# Shaping a nanobody against a cullin neddylation domain

The binder covers a mostly helical patch, together with an adjoining loop, on a cullin neddylation domain-containing protein from Peronosporaceae. This surface mixes hydrophobic side chains with polar and charged ones. Every structure and binding verdict here comes from prediction, and nothing has been measured.

Target: MLTNCSPKVVKVATREVEEDRKMALQASIVRVLKTRRDILEPQLMIEVAEMLVSQFVPTATAIKQNVEILIQKEYLRRHESDPTRFLYAA

Starting nanobody: QVQLVESGGGLVQAGGSLRLSCVVSGSISSINYVGWYRQAPGKQRELVAAIFSSGSINYVDSVKGRFTISKDNAKKTVYLQMNSLKPEDTADYFCNLLILLGELASVWGQGTQVTVSS

Backbone model:
Amino acid sequence: MLTNCSPKVVKVATREVEEDRKMALQASIVRVLKTRRDILEPQLMIEVAEMLVSQFVPTATAIKQNVEILIQKEYLRRHESDPTRFLYAA
Amino acid sequence: QVQLVESGGGLVQAGGSLRLSCVVSGSISSINYVGWYRQAPGKQRELVAAIFSSGSINYVDSVKGRFTISKDNAKKTVYLQMNSLKPEDTADYFCNLLILLGELASVWGQGTQVTVSS
Repeated sequence: MLTNCSPKVVKVATREVEEDRKMALQASIVRVLKTRRDILEPQLMIEVAEMLVSQFVPTATAIKQNVEILIQKEYLRRHESDPTRFLYAA
Repeated sequence: QVQLVESGGGLVQAGGSLRLSCVVSGSISSINYVGWYRQAPGKQRELVAAIFSSGSINYVDSVKGRFTISKDNAKKTVYLQMNSLKPEDTADYFCNLLILLGELASVWGQGTQVTVSS
């Protein structure tokens, strides 16, 4: 079912939840990269998800979107020869 | 379709032992993250023990030295050995698995009740 709650209540809760989740995702991604220094995307997704599992399970799309944000902020970068491999940059 | 079935719960006297099992069925390549959680009446679900994809193991302080989590990838089974059981260990125990099968998903079992009498 696409919507089970009133649009007004769902929209407010969704925005606050999405901001909290975005912050948690970014913090988790950076923490994994600080520890690993070098990691492939599938393993990064699993390790980020396991850090968050008690709160929520992130989608692969959400992880990829926040990885892109963090690359733009120069916390990590893609490997020159393998775009699915990430390196800690800070 | 991945399913988890917990078993091994029951009634046991304080000081006793129980071994919980969580059998994983369905299309899955490997067990990465696996956790045992518990929920006592009126309380929020809490992590008891976890095996992380790194191989690291973590326990909540109240069970350290008494509980042991393990897994058998060949049998697709996760275990929680519970020794020196106390009345405060009384709860529903749930197995939790993270999978990456095209998409990330968290899978839960239905739980198994552990009751520790004094």

Residues are numbered sequentially along each chain, not by an antibody scheme. Substitutions are always in the binder, whose binding loops are CDR1, CDR2 and CDR3. Each step alters the template, meaning the best design so far.

## Step 1

Q: What does S106Y do in CDR3?

A: By the model, the variant is far less likely to bind. The small serine rests against the target's V57, whereas the tyrosine variant has no reliable placement. The ring may need more room than this spot offers.

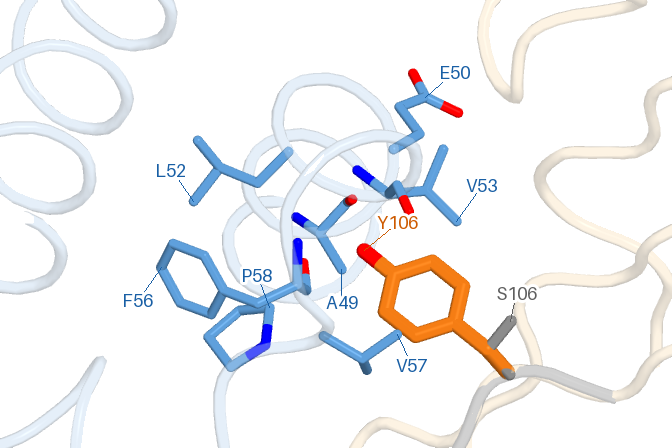
S106Y overlaid on the template's pose near target V53, V57 and P58, with the old side chain gray, the new one orange and the target blue. The close-ups each come from a single predicted structure, whose polar contacts are dashed; the text follows the consensus of the predictions, so the two can differ.

## Step 2

Q: How does S106P fare?

A: Binding becomes far less likely, by the model, and no dependable complex forms. Proline is compact, but it restricts the backbone and lacks an amide hydrogen, which could distort CDR3 beside the target's V57. S106 stays.

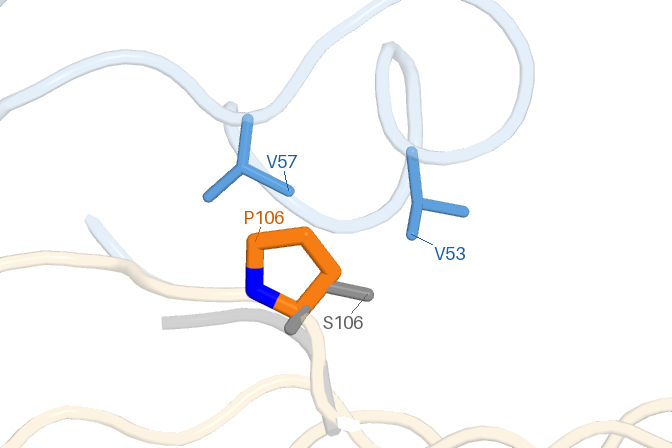
S106P overlaid near target V53 and V57.

## Step 3

Q: What follows from N32R+F52I+N96R+L104S, across all three loops?

A: The model rates binding much less likely and cannot settle on a pose. In the template, N32 meets the target's I46, F52 meets E50 and N96 grazes V53. Binder L104 covers target M45, A49 and P58, so a small polar serine plausibly leaves that greasy patch bare, though any substitution could contribute.

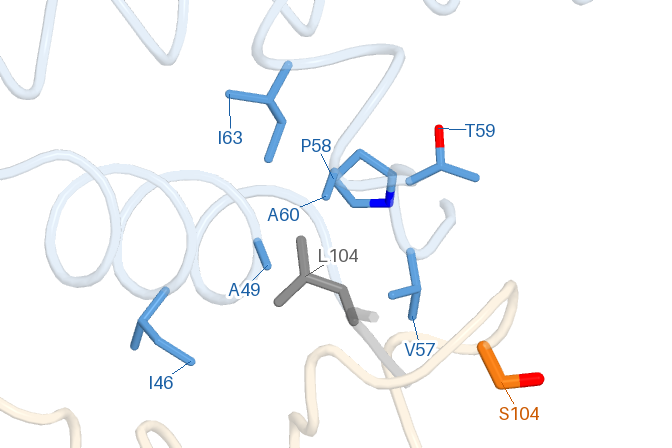
L104S overlaid near target A49, V57 and P58.

## Step 4

Q: And F52W+L98V+L104Y?

A: This variant is also far less likely to bind, by the model, and its position is uncertain. Valine shortens L98, which lies against the target's A49 and E50, while the other two side chains grow. Their effects cannot be separated.

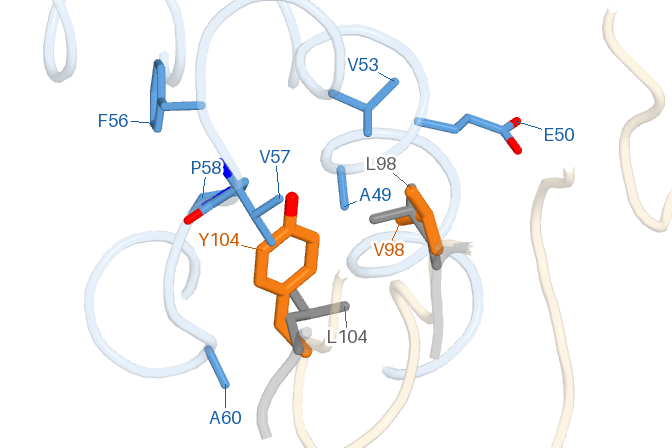
L104Y and L98V overlaid near target A49, E50, V53 and P58.

## Step 5

Q: What happens with Y33G in CDR1?

A: The predicted likelihood of binding falls, and no convincing pose emerges. The tyrosine lies across the target's E50 and V53. Glycine probably gives up that cover and loosens the loop.

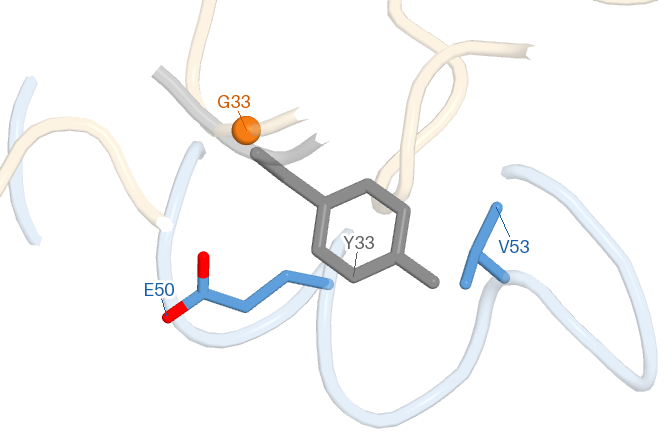
Y33G overlaid near target E50 and V53.

## Step 6

Q: What comes of S53M+L104W+A105V+S106F?

A: The model finds binding far less likely and offers no trustworthy complex. Methionine lacks the hydroxyl with which S53 hydrogen-bonds to the target's E50, and three adjacent CDR3 residues enlarge near target V57 and P58. Lost bonding or crowding could be responsible.

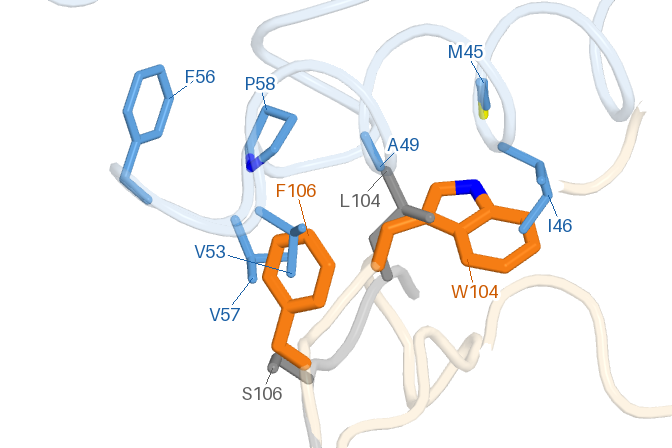
L104W and S106F overlaid near target M45, A49, V57 and P58.

## Step 7

Q: How does I31L+F52R+E103D+L104I compare?

A: It is about as likely to bind, by the model, so the template stays. I104 keeps the target's M45, A49 and P58 and adds V57. D103 retains the hydrogen bond to target A60's backbone but loses T59. R52 only skims target E50, and residue 31 still makes no lasting contact. Gains and losses may cancel.

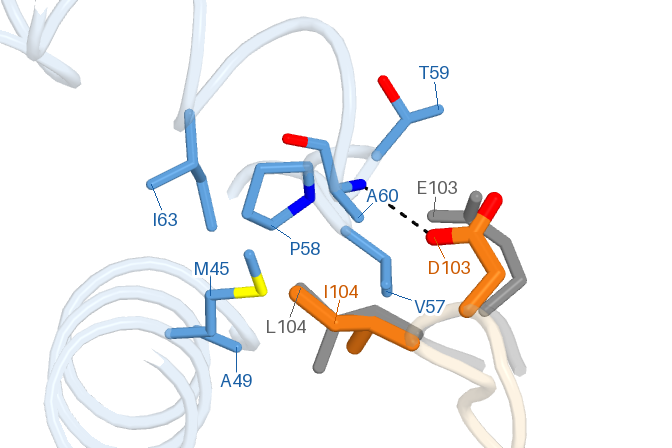
L104I and E103D near target M45, A49, V57, P58 and A60.

## Step 8

Q: What about N32M+F52W+S53Y+N96T?

A: Predicted binding is much less likely, with no reliable pose. Two large rings now occupy CDR2, where F52 and S53 meet the target's E50. They may crowd that helix, but the other substitutions cannot be excluded.

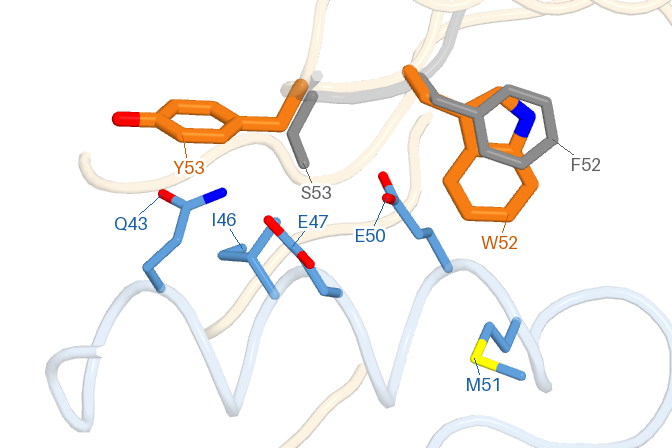
F52W and S53Y overlaid near target I46, E47 and E50.

## Step 9

Q: What does L104F do in CDR3?

A: By the model, it is more likely to bind, and it becomes the template. Phenylalanine keeps the target's M45 and A49 and trades P58 for I46 and I63, suggesting that the nonpolar ring fills this hydrophobic patch well. Elsewhere, binder Y37 gains the target's S54, while binder L100 leaves P42 and I46.

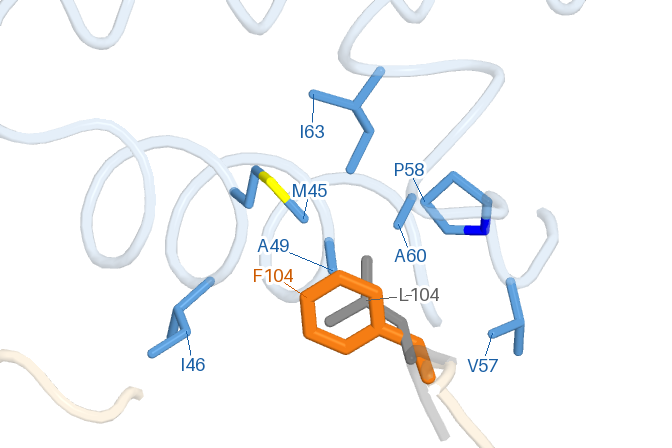
L104F among target M45, I46, A49 and I63.

## Step 10

Q: Where does S54F+L98F+F104P lead?

A: The variant is far less likely to bind, by the model, and cannot be placed with confidence. Proline removes the ring at 104, while new rings replace L98, against the target's A49, E50 and V53, and binder S54, near target R36. Both lost packing and crowding are plausible.

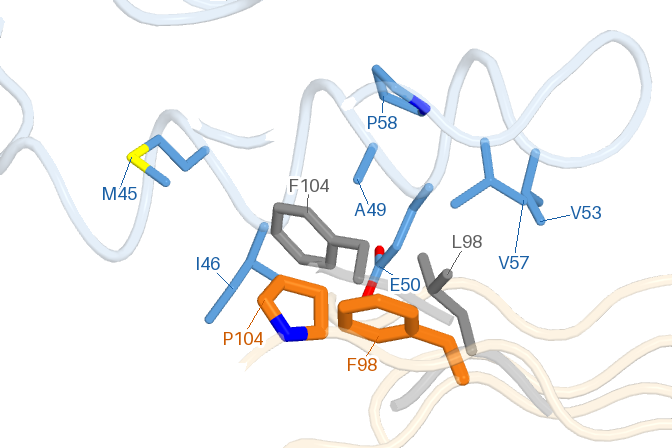
F104P and L98F overlaid near target M45, A49, E50 and V53.

## Step 11

Q: How does E103D fare in CDR3?

A: The model makes binding more likely, and D103 is carried forward. Aspartate keeps the contact with the target's T59 and the hydrogen bond to A60's backbone, but no longer packs against A60. A shorter, less flexible acid may hold that bond more cheaply, though the contacts alone do not explain the gain.

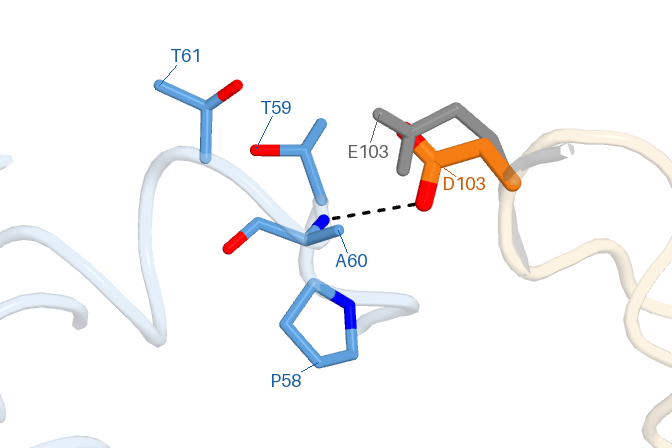
E103D beside target T59 and A60.

## Step 12

Q: What results from Y33N+F52K+S54T+F104L?

A: Binding is far less likely, by the model. N33 hydrogen-bonds to the target's E50 but loses V53, K52 still meets E50, and T54 brushes R36, Q43 and E47. L104 swaps target I63 for P58, undoing a favorable substitution. Binder S53 and L100 gain contacts while Y37 loses its hold, so the contacts do not readily explain so large a drop.

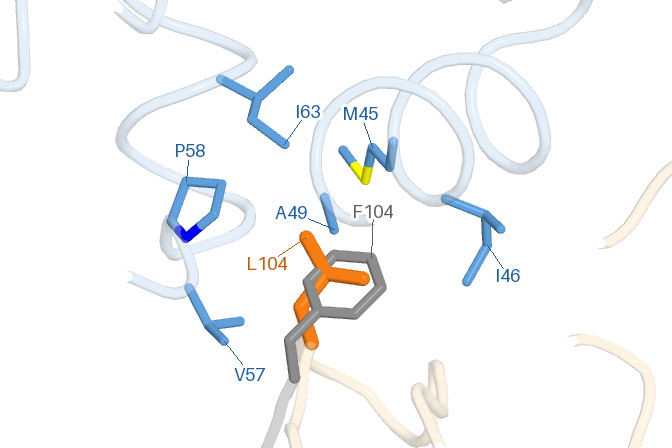
F104L near target M45, I46, A49, P58 and I63.

## Step 13

Q: And Y33L+F52Y+F104Y+A105V?

A: The model judges it much less likely to bind and finds no dependable arrangement. Tyrosine at 104 could push a hydroxyl into the patch around the target's M45 and I63, but the ring lost at 33 and the other changes may matter too.

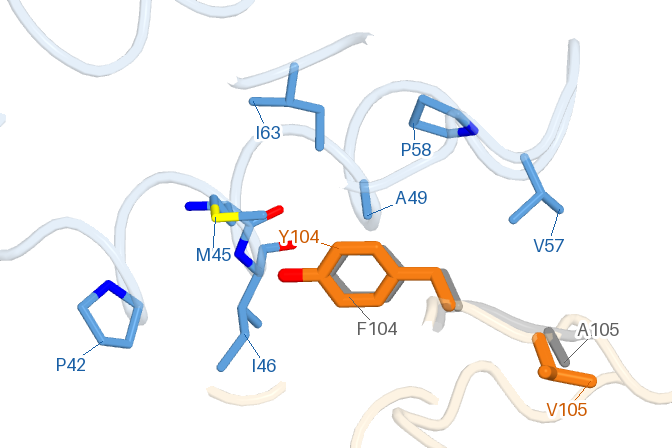
F104Y and A105V near target M45, I46, V57 and I63.

## Step 14

Q: What does F52V+S53A+L98W+F104I bring?

A: The predicted chance of binding drops sharply, and the pose is unresolved. Alanine removes the S53 hydroxyl that bonds to the target's E50, and tryptophan may be too large against A49 and V53. Neither change is tested alone.

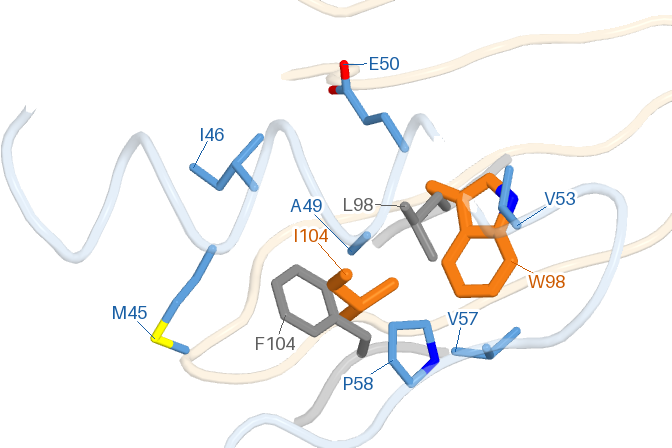
F104I and L98W overlaid near target M45, A49, E50 and V53.

## Step 15

Q: What happens with I31L+Y33R+S54T+F104I?

A: This combination is more likely to bind, by the model, and becomes the template. The pose shifts. Residue 31 now packs against the target's P42 and I46, while R33 meets I46 and forms a salt bridge with E50. I104 covers target M45, A49, V57 and P58, and T54 grazes Q43.

Binder Y37 and F52 gain contacts, while S53 loses its bonds to target E50 and D103 leaves T59. Pairing arginine with an acid plausibly helps, but the credit is shared.

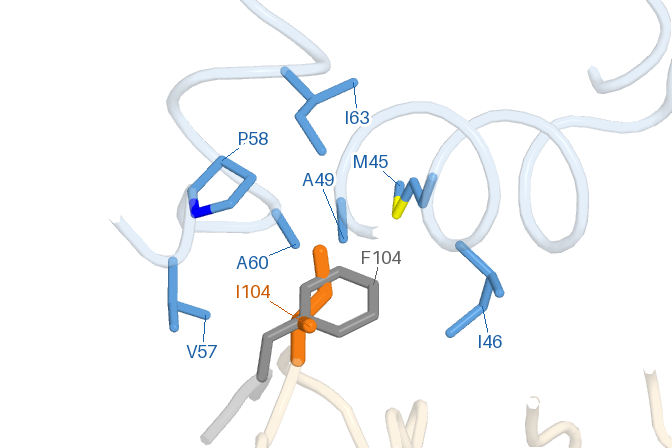
F104I near target M45, A49, V57 and P58.

## Step 16

Q: How does F52K+S56G+I99V compare?

A: Binding is again more likely, by the model, and all three substitutions are kept. F52 lies against the target's I46, E47 and E50, whereas K52 only skims E50. Residue 56 stays clear of the target, and 99 still brushes I46.

Binder L31 and S53 gain target Q43, and S53 also meets I46, while binder Y37 and N58 lose their bonds to E50. The benefit may come from this resettling, or from positive charge near the target's acids.

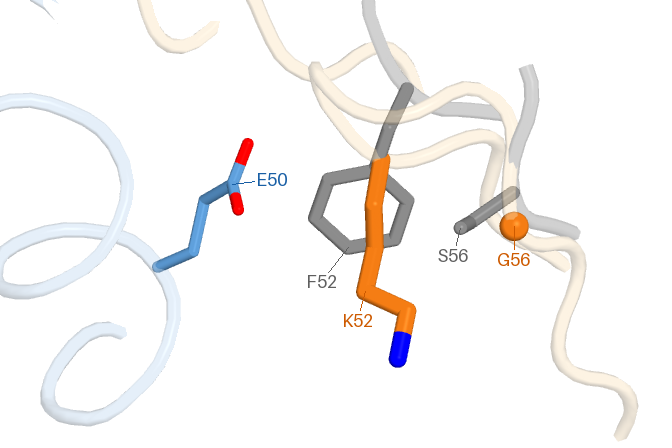
F52K and S56G with target E50, the old binder overlaid on the new pose.

## Step 17

Q: What follows from L31R+T54S+L98F+I104L?

A: By the model, binding is far less likely, and no pose is reliable. Arginine replaces the leucine on the target's P42, Q43 and I46, and a ring replaces L98 against I46, A49, E50 and V53. Either might disturb the packing, as might the subtler changes.

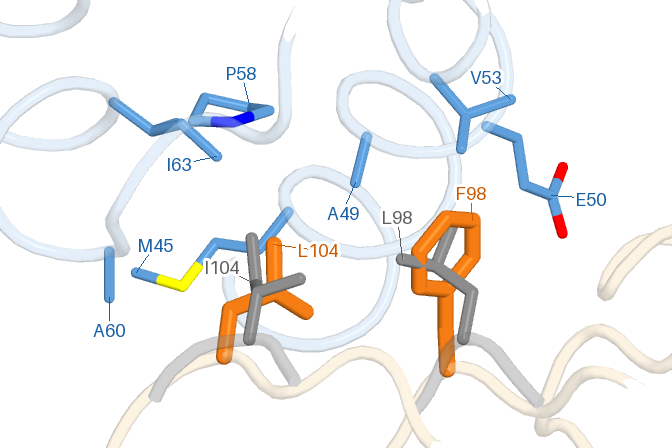
L98F and I104L near target A49, E50, V53 and P58.

## Step 18

Q: What does R33Y do?

A: Restoring tyrosine makes binding far less likely, by the model. Y33 keeps the target's E50 and adds V53, but binder L31 loses P42, Q43 and I46. Tyrosine serves in earlier templates, yet here arginine seems to help seat CDR1.

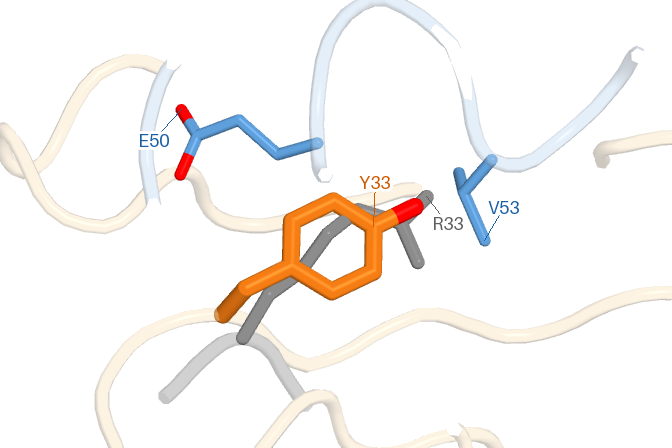
R33Y beside target E50 and V53.

## Step 19

Q: What does R33Q do?

A: The model rates this variant much less likely to bind and cannot place it securely. Glutamine is polar but shorter and uncharged, suggesting that arginine's reach or charge matters beside the target's E50.

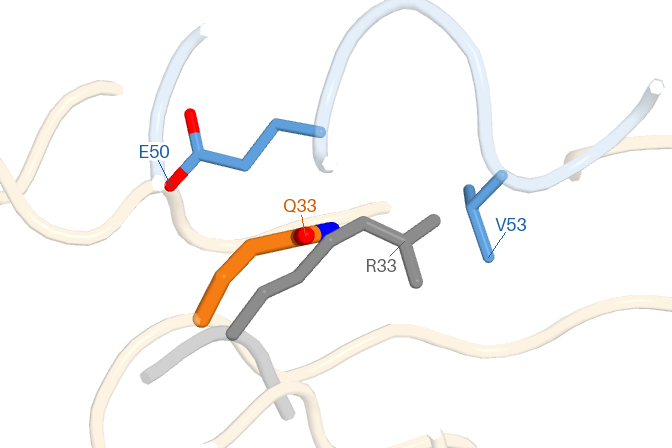
R33Q overlaid near target E50 and V53.

## What this target wants

The best design comes from step 16: QVQLVESGGGLVQAGGSLRLSCVVSGSISSLNRVGWYRQAPGKQRELVAAIKSTGGINYVDSVKGRFTISKDNAKKTVYLQMNSLKPEDTADYFCNLLVLLGDIASVWGQGTQVTVSS

It carries I31L+Y33R+F52K+S54T+S56G+I99V+E103D+F104I in the order of the chain, with I104 ultimately replacing the starting leucine. By the model, it is far more likely to bind than the start, and its interface is confidently predicted.

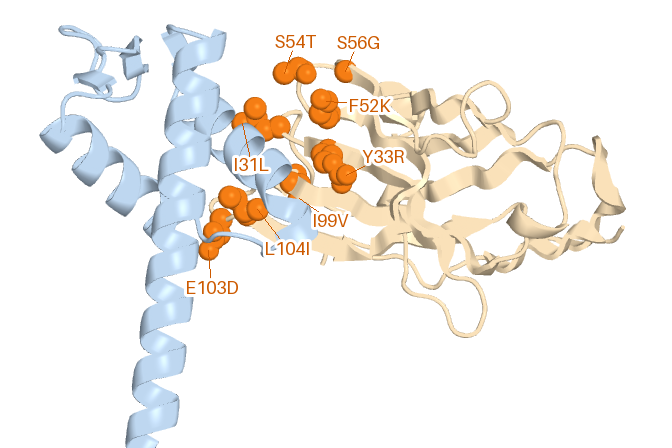
The final complex, with the target pale blue, the binder pale orange and side chains that differ from the start as orange spheres.

The predictions favor hydrophobic cover along the target's helix and loop. Binder L31 lies on P42, Q43 and I46, L98 on I46, A49, E50 and V53, L100 on P42 and M45, and I104 on A49, V57 and P58. Phenylalanine also suits 104 in an earlier template.

They also favor a few well-placed polar groups: arginine at 33 against the target's E50, a small serine at 53 that in the final complex hydrogen-bonds to both Q43 and E50, and a short acid at 103 bonding to A60's backbone.

They disfavor tyrosine or proline at 106, glycine at 33, and exchanging R33 for tyrosine or glutamine. Replacing S53 or L98, or putting serine, proline, tyrosine or tryptophan at 104, also accompanies large predicted losses, though only in combinations, so those warnings are less certain.